The site on this bacterial CENP-V/GFA domain-containing protein posed a problem of mixed chemistry. Methionines and aromatic rings lay beside cysteines, charged side chains and exposed backbone groups, so a binder had to cover nonpolar surface without leaving polar atoms stranded. Nothing was measured here: all structures and outcomes came from prediction.

The target sequence was: MKPSILPMTGKCRCGEVRFQITQSPLMTAACHCTGCQRMSGSAYSLTAMIPVDGFYVIEGDTVVGGLRGPQLHHNFCPSCMTWMFTRIEGVHTFVNVRPTLLEDANWFSPFIETMTVEKLDWATTPAKHSFQGFPAMDEMPDLIAEYAASS

The starting minibinder, of 72 residues, was: NSPEDALKELRQLLYYIYFAFGMGMDPKSLKKVFGPDADLFFKSPEAFLRKYAKENGLNVTDETIKDVIKKV

Co-folded model of the target and the binder:
């Protein structure tokens, strides 16, 4: 459930944008909500929550797209439109990274899954914690600590 | 509630909501989880936190709310 080797490079589908992670995730997740389905064109979105100091764009430029708000920046490759990572303006703690863009994604497994109330009937994950909605705010510190202690 | 406890609670709330947004959840899905004020948060985190603080009796100023948003 942790990257096998760090640092690790990832790229968009066309290869024009490259990024690097240098730290293990704080959390891994799959979200089944219909918004995530539409955003990803898949059964769910996949997230590796990376400390901000462990994530770098090392080549190419990105564009903001998808669902916008005053602070919400979903980053895409301007050529191939691969959704790569999400930053939130003013947040200096983490970046949410699409883990399947990493050169070795086989280490990735969602630790939690959310919004199963909206999941496709056939879509399953090996997540250790499953939520019809989302974990309660007072549950999150324990989930983060449990993930950190896992191998 | 002390001002320090209120500040900690607002930071925890922002961290929690921002993680959900970063997964790609849209306002409709966030509304199912967080209630009808999710749309307010999407448009203005400051307005959402001000409403949350008033509704929960948190002892914070508008300047503290602005500082919390800048420093999460």
């Amino acid at each position: 459930m942790k990257p096998s080797i760090l640092p690790m490079t990832g790229k968009c589908r066309c290869g024009e944008v490259r990024f690097q992670i240098t730290q293990s995730p704080l959390m891994t997740a799959a979200c089944h909500c219909t918004g995530c389905q539409r955003m990803s064109g898949s059964a769910y979105s996949l997230t590796a929550m990376i400390p901000v100091d462990g994530f770098y764009v090392i080549e190419g430029d990105t564009v903001v797209g998808g669902l916008r708000g005053p602070q919400l920046h979903h980053n895409f490759c301007p050529s191939c439109m691969t959704w790569m990572f999400t930053r939130i303006e003013g947040v200096h703690t983490f970046v949410n990274v699409r883990p399947t863009l990493l050169e070795d994604a086989n280490w990735f497994s969602p630790f939690i899954e959310t919004m199963t109330v909206e999941k496709l009937d056939w879509a399953t994950t090996p997540a250790k914690h499953s939520f019809q909605g989302f974990p309660a705010m007072d549950e999150m510190p324990d989930l983060i600590a449990e993930y950190a202690a896992s191998s | 509630n002390s001002p320090e406890d209120a500040l900690k609670e607002l930071r925890q709330l922002l961290y929690y909501i921002y993680f959900a947004f970063g997964m790609g959840m849209d306002p409709k899905s966030l509304k199912k989880v967080f209630g009808p004020d999710a749309d307010l948060f999407f448009k203005s985190p400051e307005a959402f936190l001000r409403k949350y603080a008033k509704e929960n009796g948190l002892n914070v100023t508008d300047e503290t709310i602005k500082d919390v948003i800048k420093k999460v």

The binder's first helix laid Tyr15, Tyr16 and Phe19 across a target patch that included Met49, Phe94, Phe134 and Met137. The following loop and second helix reached the target's Cys33, Met115 and Glu118. Each trial changed binder residues in the reference, the best design so far, which was initially this sequence.

Trial 1 combined K43F and P45I, and the calculation was indifferent. Phe43, in the third helix, only grazed the target's Pro70 and Gln71. Ile45, in the fourth, met Gln71 more fully than proline had, but the added nonpolar bulk brought no evident benefit, and neither change was kept.

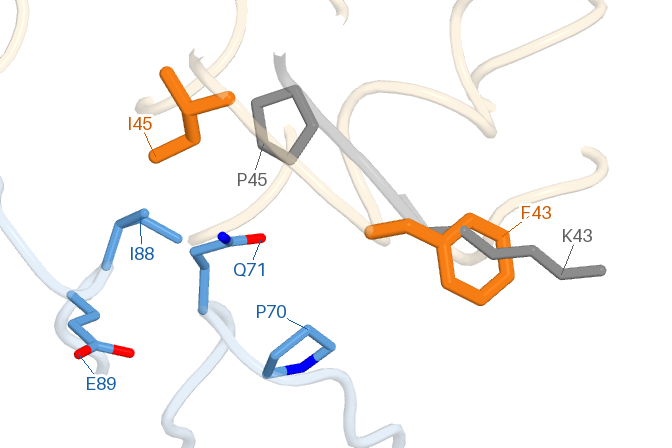
K43F and P45I near the target's Pro70 and Gln71, with old side chains gray, new ones orange and target residues blue. Throughout, dashed lines are the polar contacts of just the one model drawn; the text follows the consensus of the predictions, so the two can differ.

In trial 2, Y18K with M25I was predicted to weaken binding. Tyr18 had hydrogen-bonded to the target's Gln71 while resting against Ile88 and Val91, and the loop residue Met25 had lain among the target's Cys31, Cys33, Met115 and Phe134. The variant could not be placed reliably, so its contacts were unknown, and it was discarded.

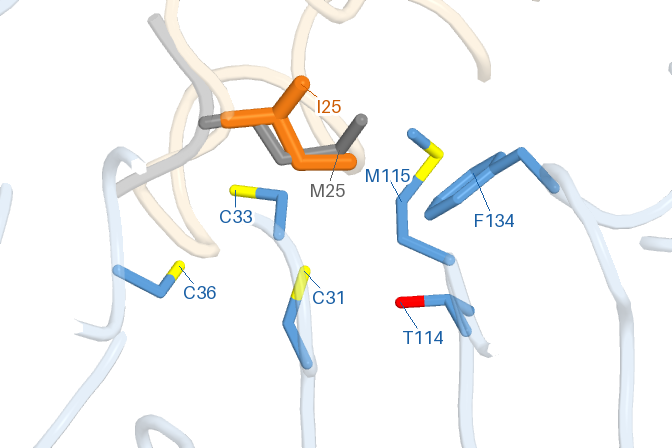
M25I beside the target's Cys31, Cys33, Met115 and Phe134.

V33T and F42K, in trial 3, were disfavored by the calculation. Val33, in the second helix, had touched the target's Phe134, and Phe42, in the third, its Gly69. Both replacements made nonpolar contact points more polar, a plausible cost, although the binding mode was too uncertain to confirm this. The reference stood.

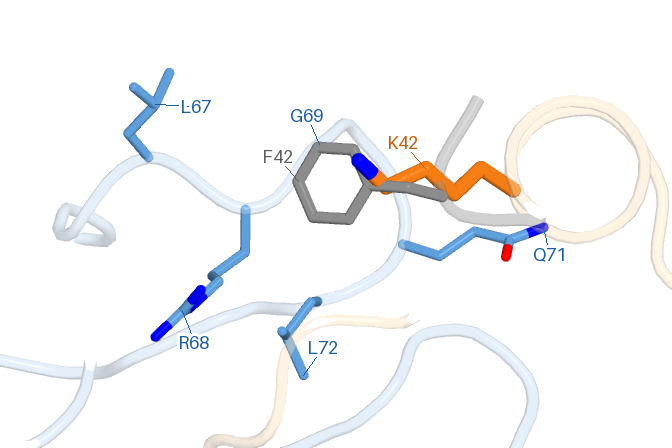
F42K near the target's Leu67, Arg68 and Gly69.

Trial 4 introduced F34I and F42M, which the calculation favored. Position 34 had no consistent target contact with either side chain. Met42 lay against the target's Pro70 rather than Gly69, and the binder's Phe41 and Pro45 joined it there, while Phe21 reached the target's Leu72. Trading rings for aliphatic side chains may have let the binder settle against this loop. The pair entered the reference.

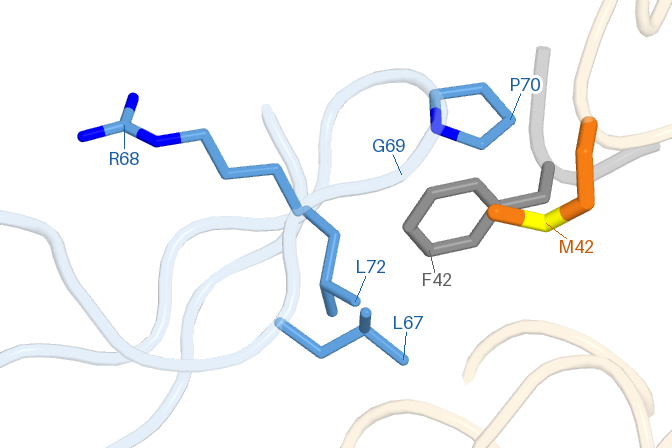
F42M alongside the target's Gly69, Pro70 and Leu72.

With G24L and K32N, trial 5 lowered the predicted affinity. The binder's Gly24 had sat lightly near the target's Cys33, Gly35 and Cys36, whereas leucine met Met115 and Phe134 in a shifted pose. Asn32 gave up the lysine's salt bridge to the target's Glu118, and the hydrogen bonds from the binder's Tyr18 and Phe19 disappeared. The loop may have lacked room for a side chain. Both changes were dropped.

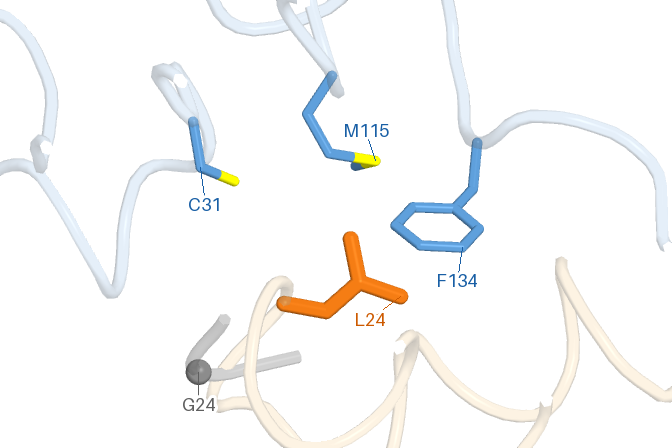
G24L near the target's Cys31, Met115 and Phe134, with the old binder laid onto the new pose.

Trial 6, K70H with V72F, left predicted binding essentially unchanged and was not retained. His70, like the lysine, merely brushed the target's Gly90. The terminal Phe72 preserved the valine's contact with the target's Val91 and its backbone hydrogen bond to His92, which required no particular side chain.

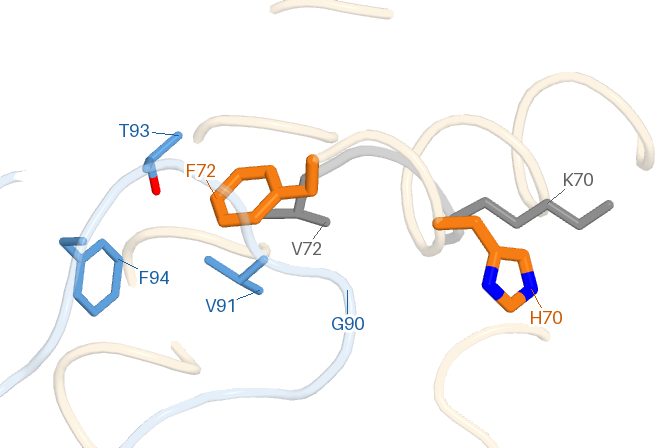
K70H and V72F near the target's Gly90, Val91 and Thr93.

Y15F and Y16M, in trial 7, were predicted to strengthen binding greatly. Phe15 kept the target's Met49 and Phe94 and exchanged Thr93 for Ile144, plausibly because a ring without a hydroxyl suited these nonpolar surroundings. Met16 retained the target's Phe134 and Met137 but surrendered the tyrosine's hydrogen bond to the Pro135 backbone. Elsewhere, the binder's Gly24 formed a backbone hydrogen bond with the target's Cys36, and Ser29 bonded to Glu118. The variant became the reference, though credit could not be divided between the changes.

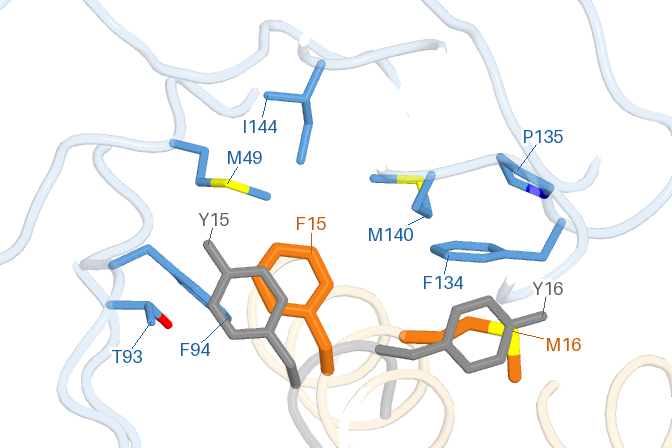
Y15F and Y16M among the target's Met49, Phe94, Phe134 and Ile144.

The calculation disfavored trial 8, K32D with I69T. Asp32 put a negative charge beside the target's Glu118, where lysine had formed a salt bridge, and the binder's Ser29 also lost its bond to that glutamate. Position 69 stayed in marginal contact with the target's Gln71, making repulsion the likelier explanation. The reference was unchanged.

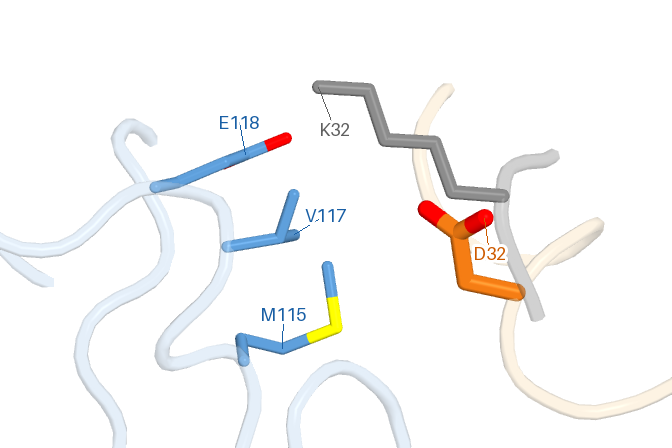
K32D next to the target's Met115 and Glu118.

Trial 9 paired G24F with M25L and was predicted to weaken binding severely. Phe24 lost the glycine's backbone bond to the target's Cys36, and Leu25 left the methionine's place against Cys33, Met115 and Phe134. The binder's Tyr18 also lost its bond to Gln71. As in trial 5, bulk at position 24 accompanied disruption well beyond the loop, and the variant was rejected.

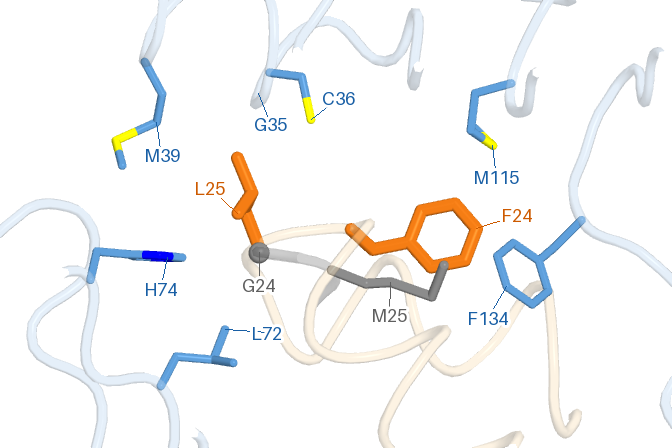
G24F and M25L near the target's Cys36, Met115 and Phe134, with the old binder laid onto the new pose.

In trial 10, M16R and V72Y were disfavored by the calculation and set aside. Arg16 recovered the hydrogen bond to the target's Pro135 backbone, and Tyr72 made a backbone bond to His92, but the binder's Phe19 lost touch with Phe94. Since a ring at position 72 had been tolerated earlier, the charge placed beside the target's Phe134 and Met137 was the more probable cost.

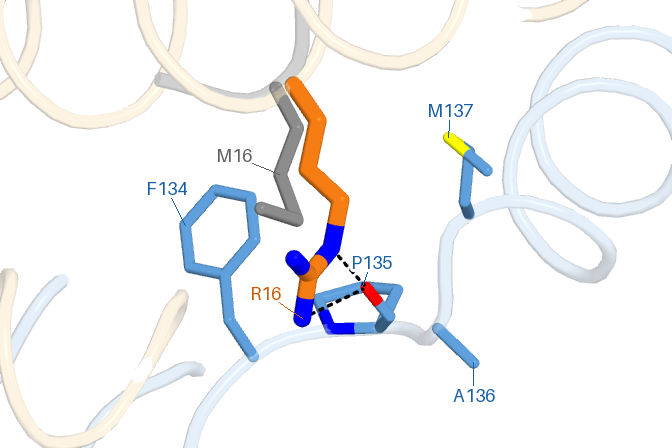
M16R against the target's Phe134, Pro135 and Met137.

F15Y with K32A, trial 11, reduced the computed affinity. The restored tyrosine returned from the target's Ile144 to Thr93, while Ala32 still touched Met115 but could not pair with Glu118. The binder's Gly24 lost its bond to Cys36 as well. Either change could have been responsible, and neither was kept.

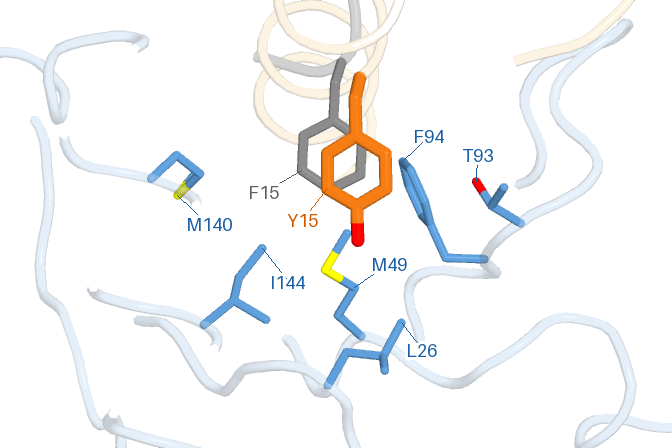
F15Y among the target's Met49, Thr93, Phe94 and Ile144.

Trial 12, F21M with V33I, was favored by the calculation and supplied the next reference. Met21, in the first helix, maintained the contact with the target's Leu72. The binder's Ile33, one carbon larger than valine, reached Met115 in addition to Phe134, suggesting fuller coverage of that nonpolar patch. New backbone hydrogen bonds joined the binder's Gly22 to the target's Thr86, and its Val72 to Gly90.

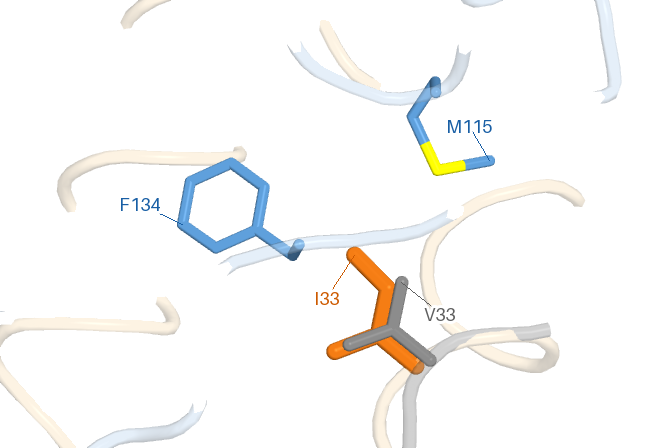
V33I beside the target's Met115 and Phe134.

Q12Y and M42Y were predicted in trial 13 to weaken binding. Tyr12, in the first helix, met the target's Pro141 instead of Met137, and Tyr42 spanned Gly69 and Pro70. The backbone bonds gained in trial 12 vanished, although the binder's Val72 bonded to His92 instead. The rings may have disturbed the fit, and the reference was retained.

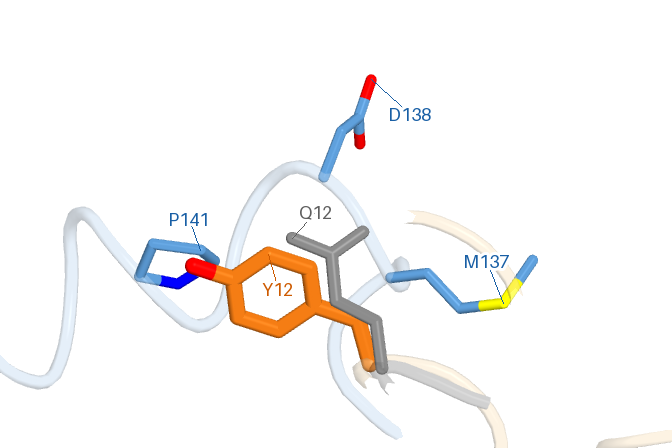
Q12Y near the target's Met137, Asp138 and Pro141.

Trial 14 brought S29D and K43Q, a combination the calculation disfavored. The binder's Ser29 had touched the target's Cys33 and hydrogen-bonded to Glu118; aspartate did neither and set like charges close together. Position 43 had no stable target contact before or after, so the aspartate was the likelier cause. The pair was abandoned.

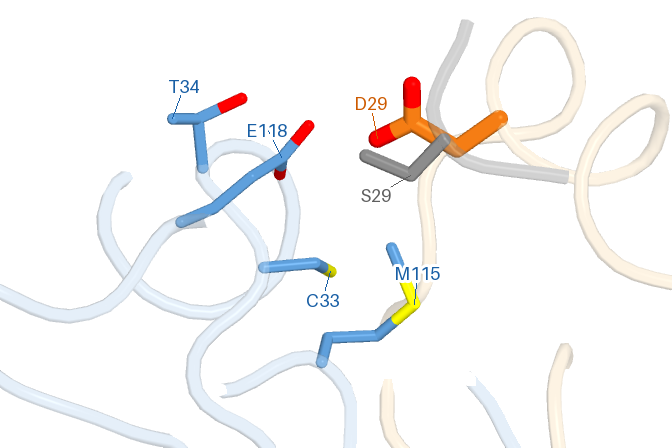
S29D near the target's Cys33 and Glu118.

D39E with K43Q, in trial 15, made no appreciable difference to predicted binding and was not adopted. Both third-helix positions remained clear of the target. That Gln43 was tolerated here strengthened the case against Asp29.

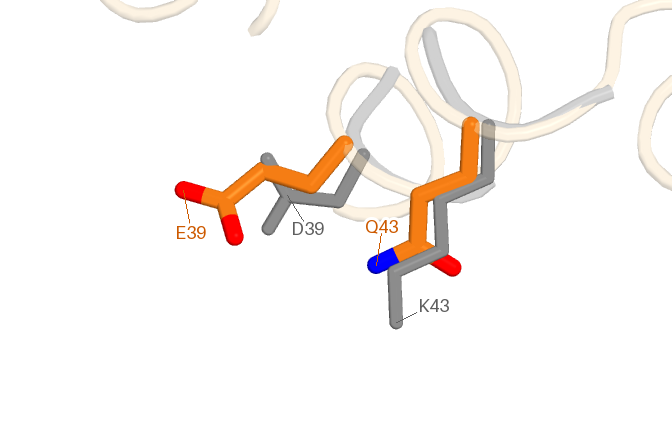
D39E and K43Q, with no target residue close enough to be drawn.

Trial 16 combined P27A with K43Q and was likewise neutral in the calculation, leaving the reference in place. Ala27, in the second helix, gave up the proline's contact with the target's Leu67, and the binder's Asp26 parted from the target's Gly35. These contacts appeared dispensable.

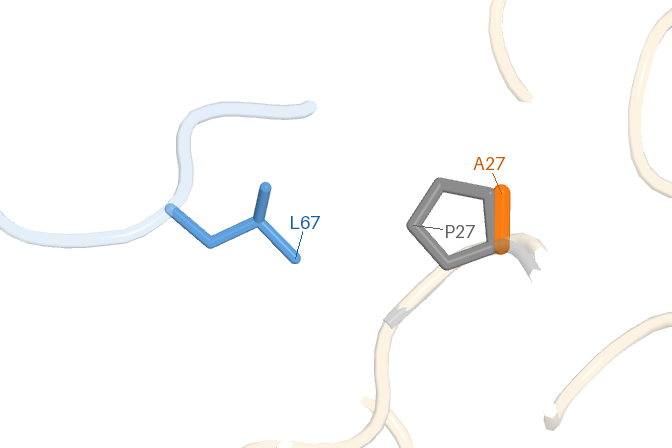
P27A beside the target's Leu67.

For P27A with K28R, in trial 17, predicted binding was again about the same, and neither change was kept. The same contacts were lost. Unlike the lysine, Arg28 hydrogen-bonded to the target's Thr34, but it also approached the target's Arg38, and repulsion may have offset the gain.

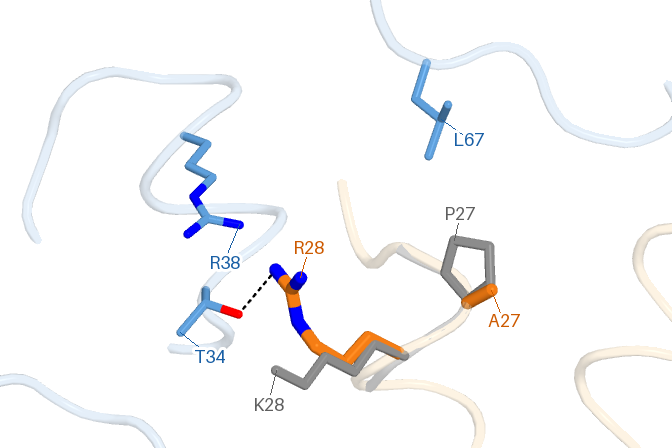
P27A and K28R near the target's Thr34, Arg38 and Leu67.

The best design overall was that of trial 12, carrying Y15F, Y16M, F21M, V33I, F34I and F42M. The calculation strongly favored it over the start and modelled its interface with confidence.

Its sequence was: NSPEDALKELRQLLFMIYFAMGMGMDPKSLKKIIGPDADLFMKSPEAFLRKYAKENGLNVTDETIKDVIKKV

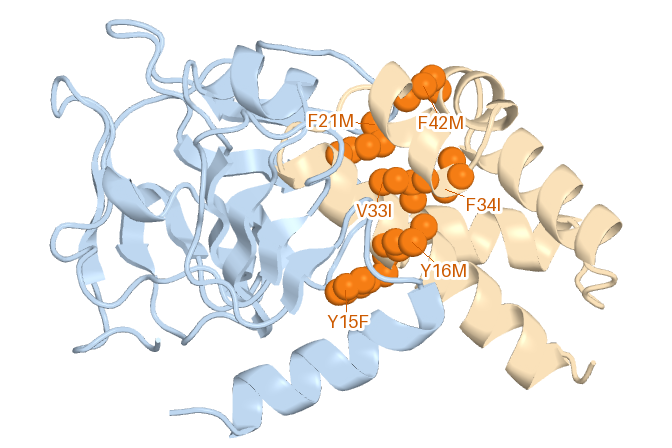
The final complex, with the target pale blue, the binder pale orange and side chains that differ from the start shown as orange spheres.

Allowing for the fact that changes came in pairs, the predictions favored a nonpolar core on the binder: Phe15, Met16 and Phe19 over the target's Met49, Phe94, Phe134 and Met137, with Met25 and Ile33 against Met115 and Phe134. Flexible methionines at binder positions 21 and 42 suited the target's Leu72 and Pro70. The polar anchors were the binder's Tyr18, bonded to Gln71, and its backbone at Phe19 and from Gly22 to Gly24, with glycine preferred at position 24. The target's Glu118 was best met by a hydrogen-bond donor at binder position 29 and a positive charge at 32. The predictions argued against acids at those two positions, bulk at 24, branched replacements for Met25 and charge at 16, while the changes tried at binder positions 27, 28, 39 and 43 appeared to matter little in themselves.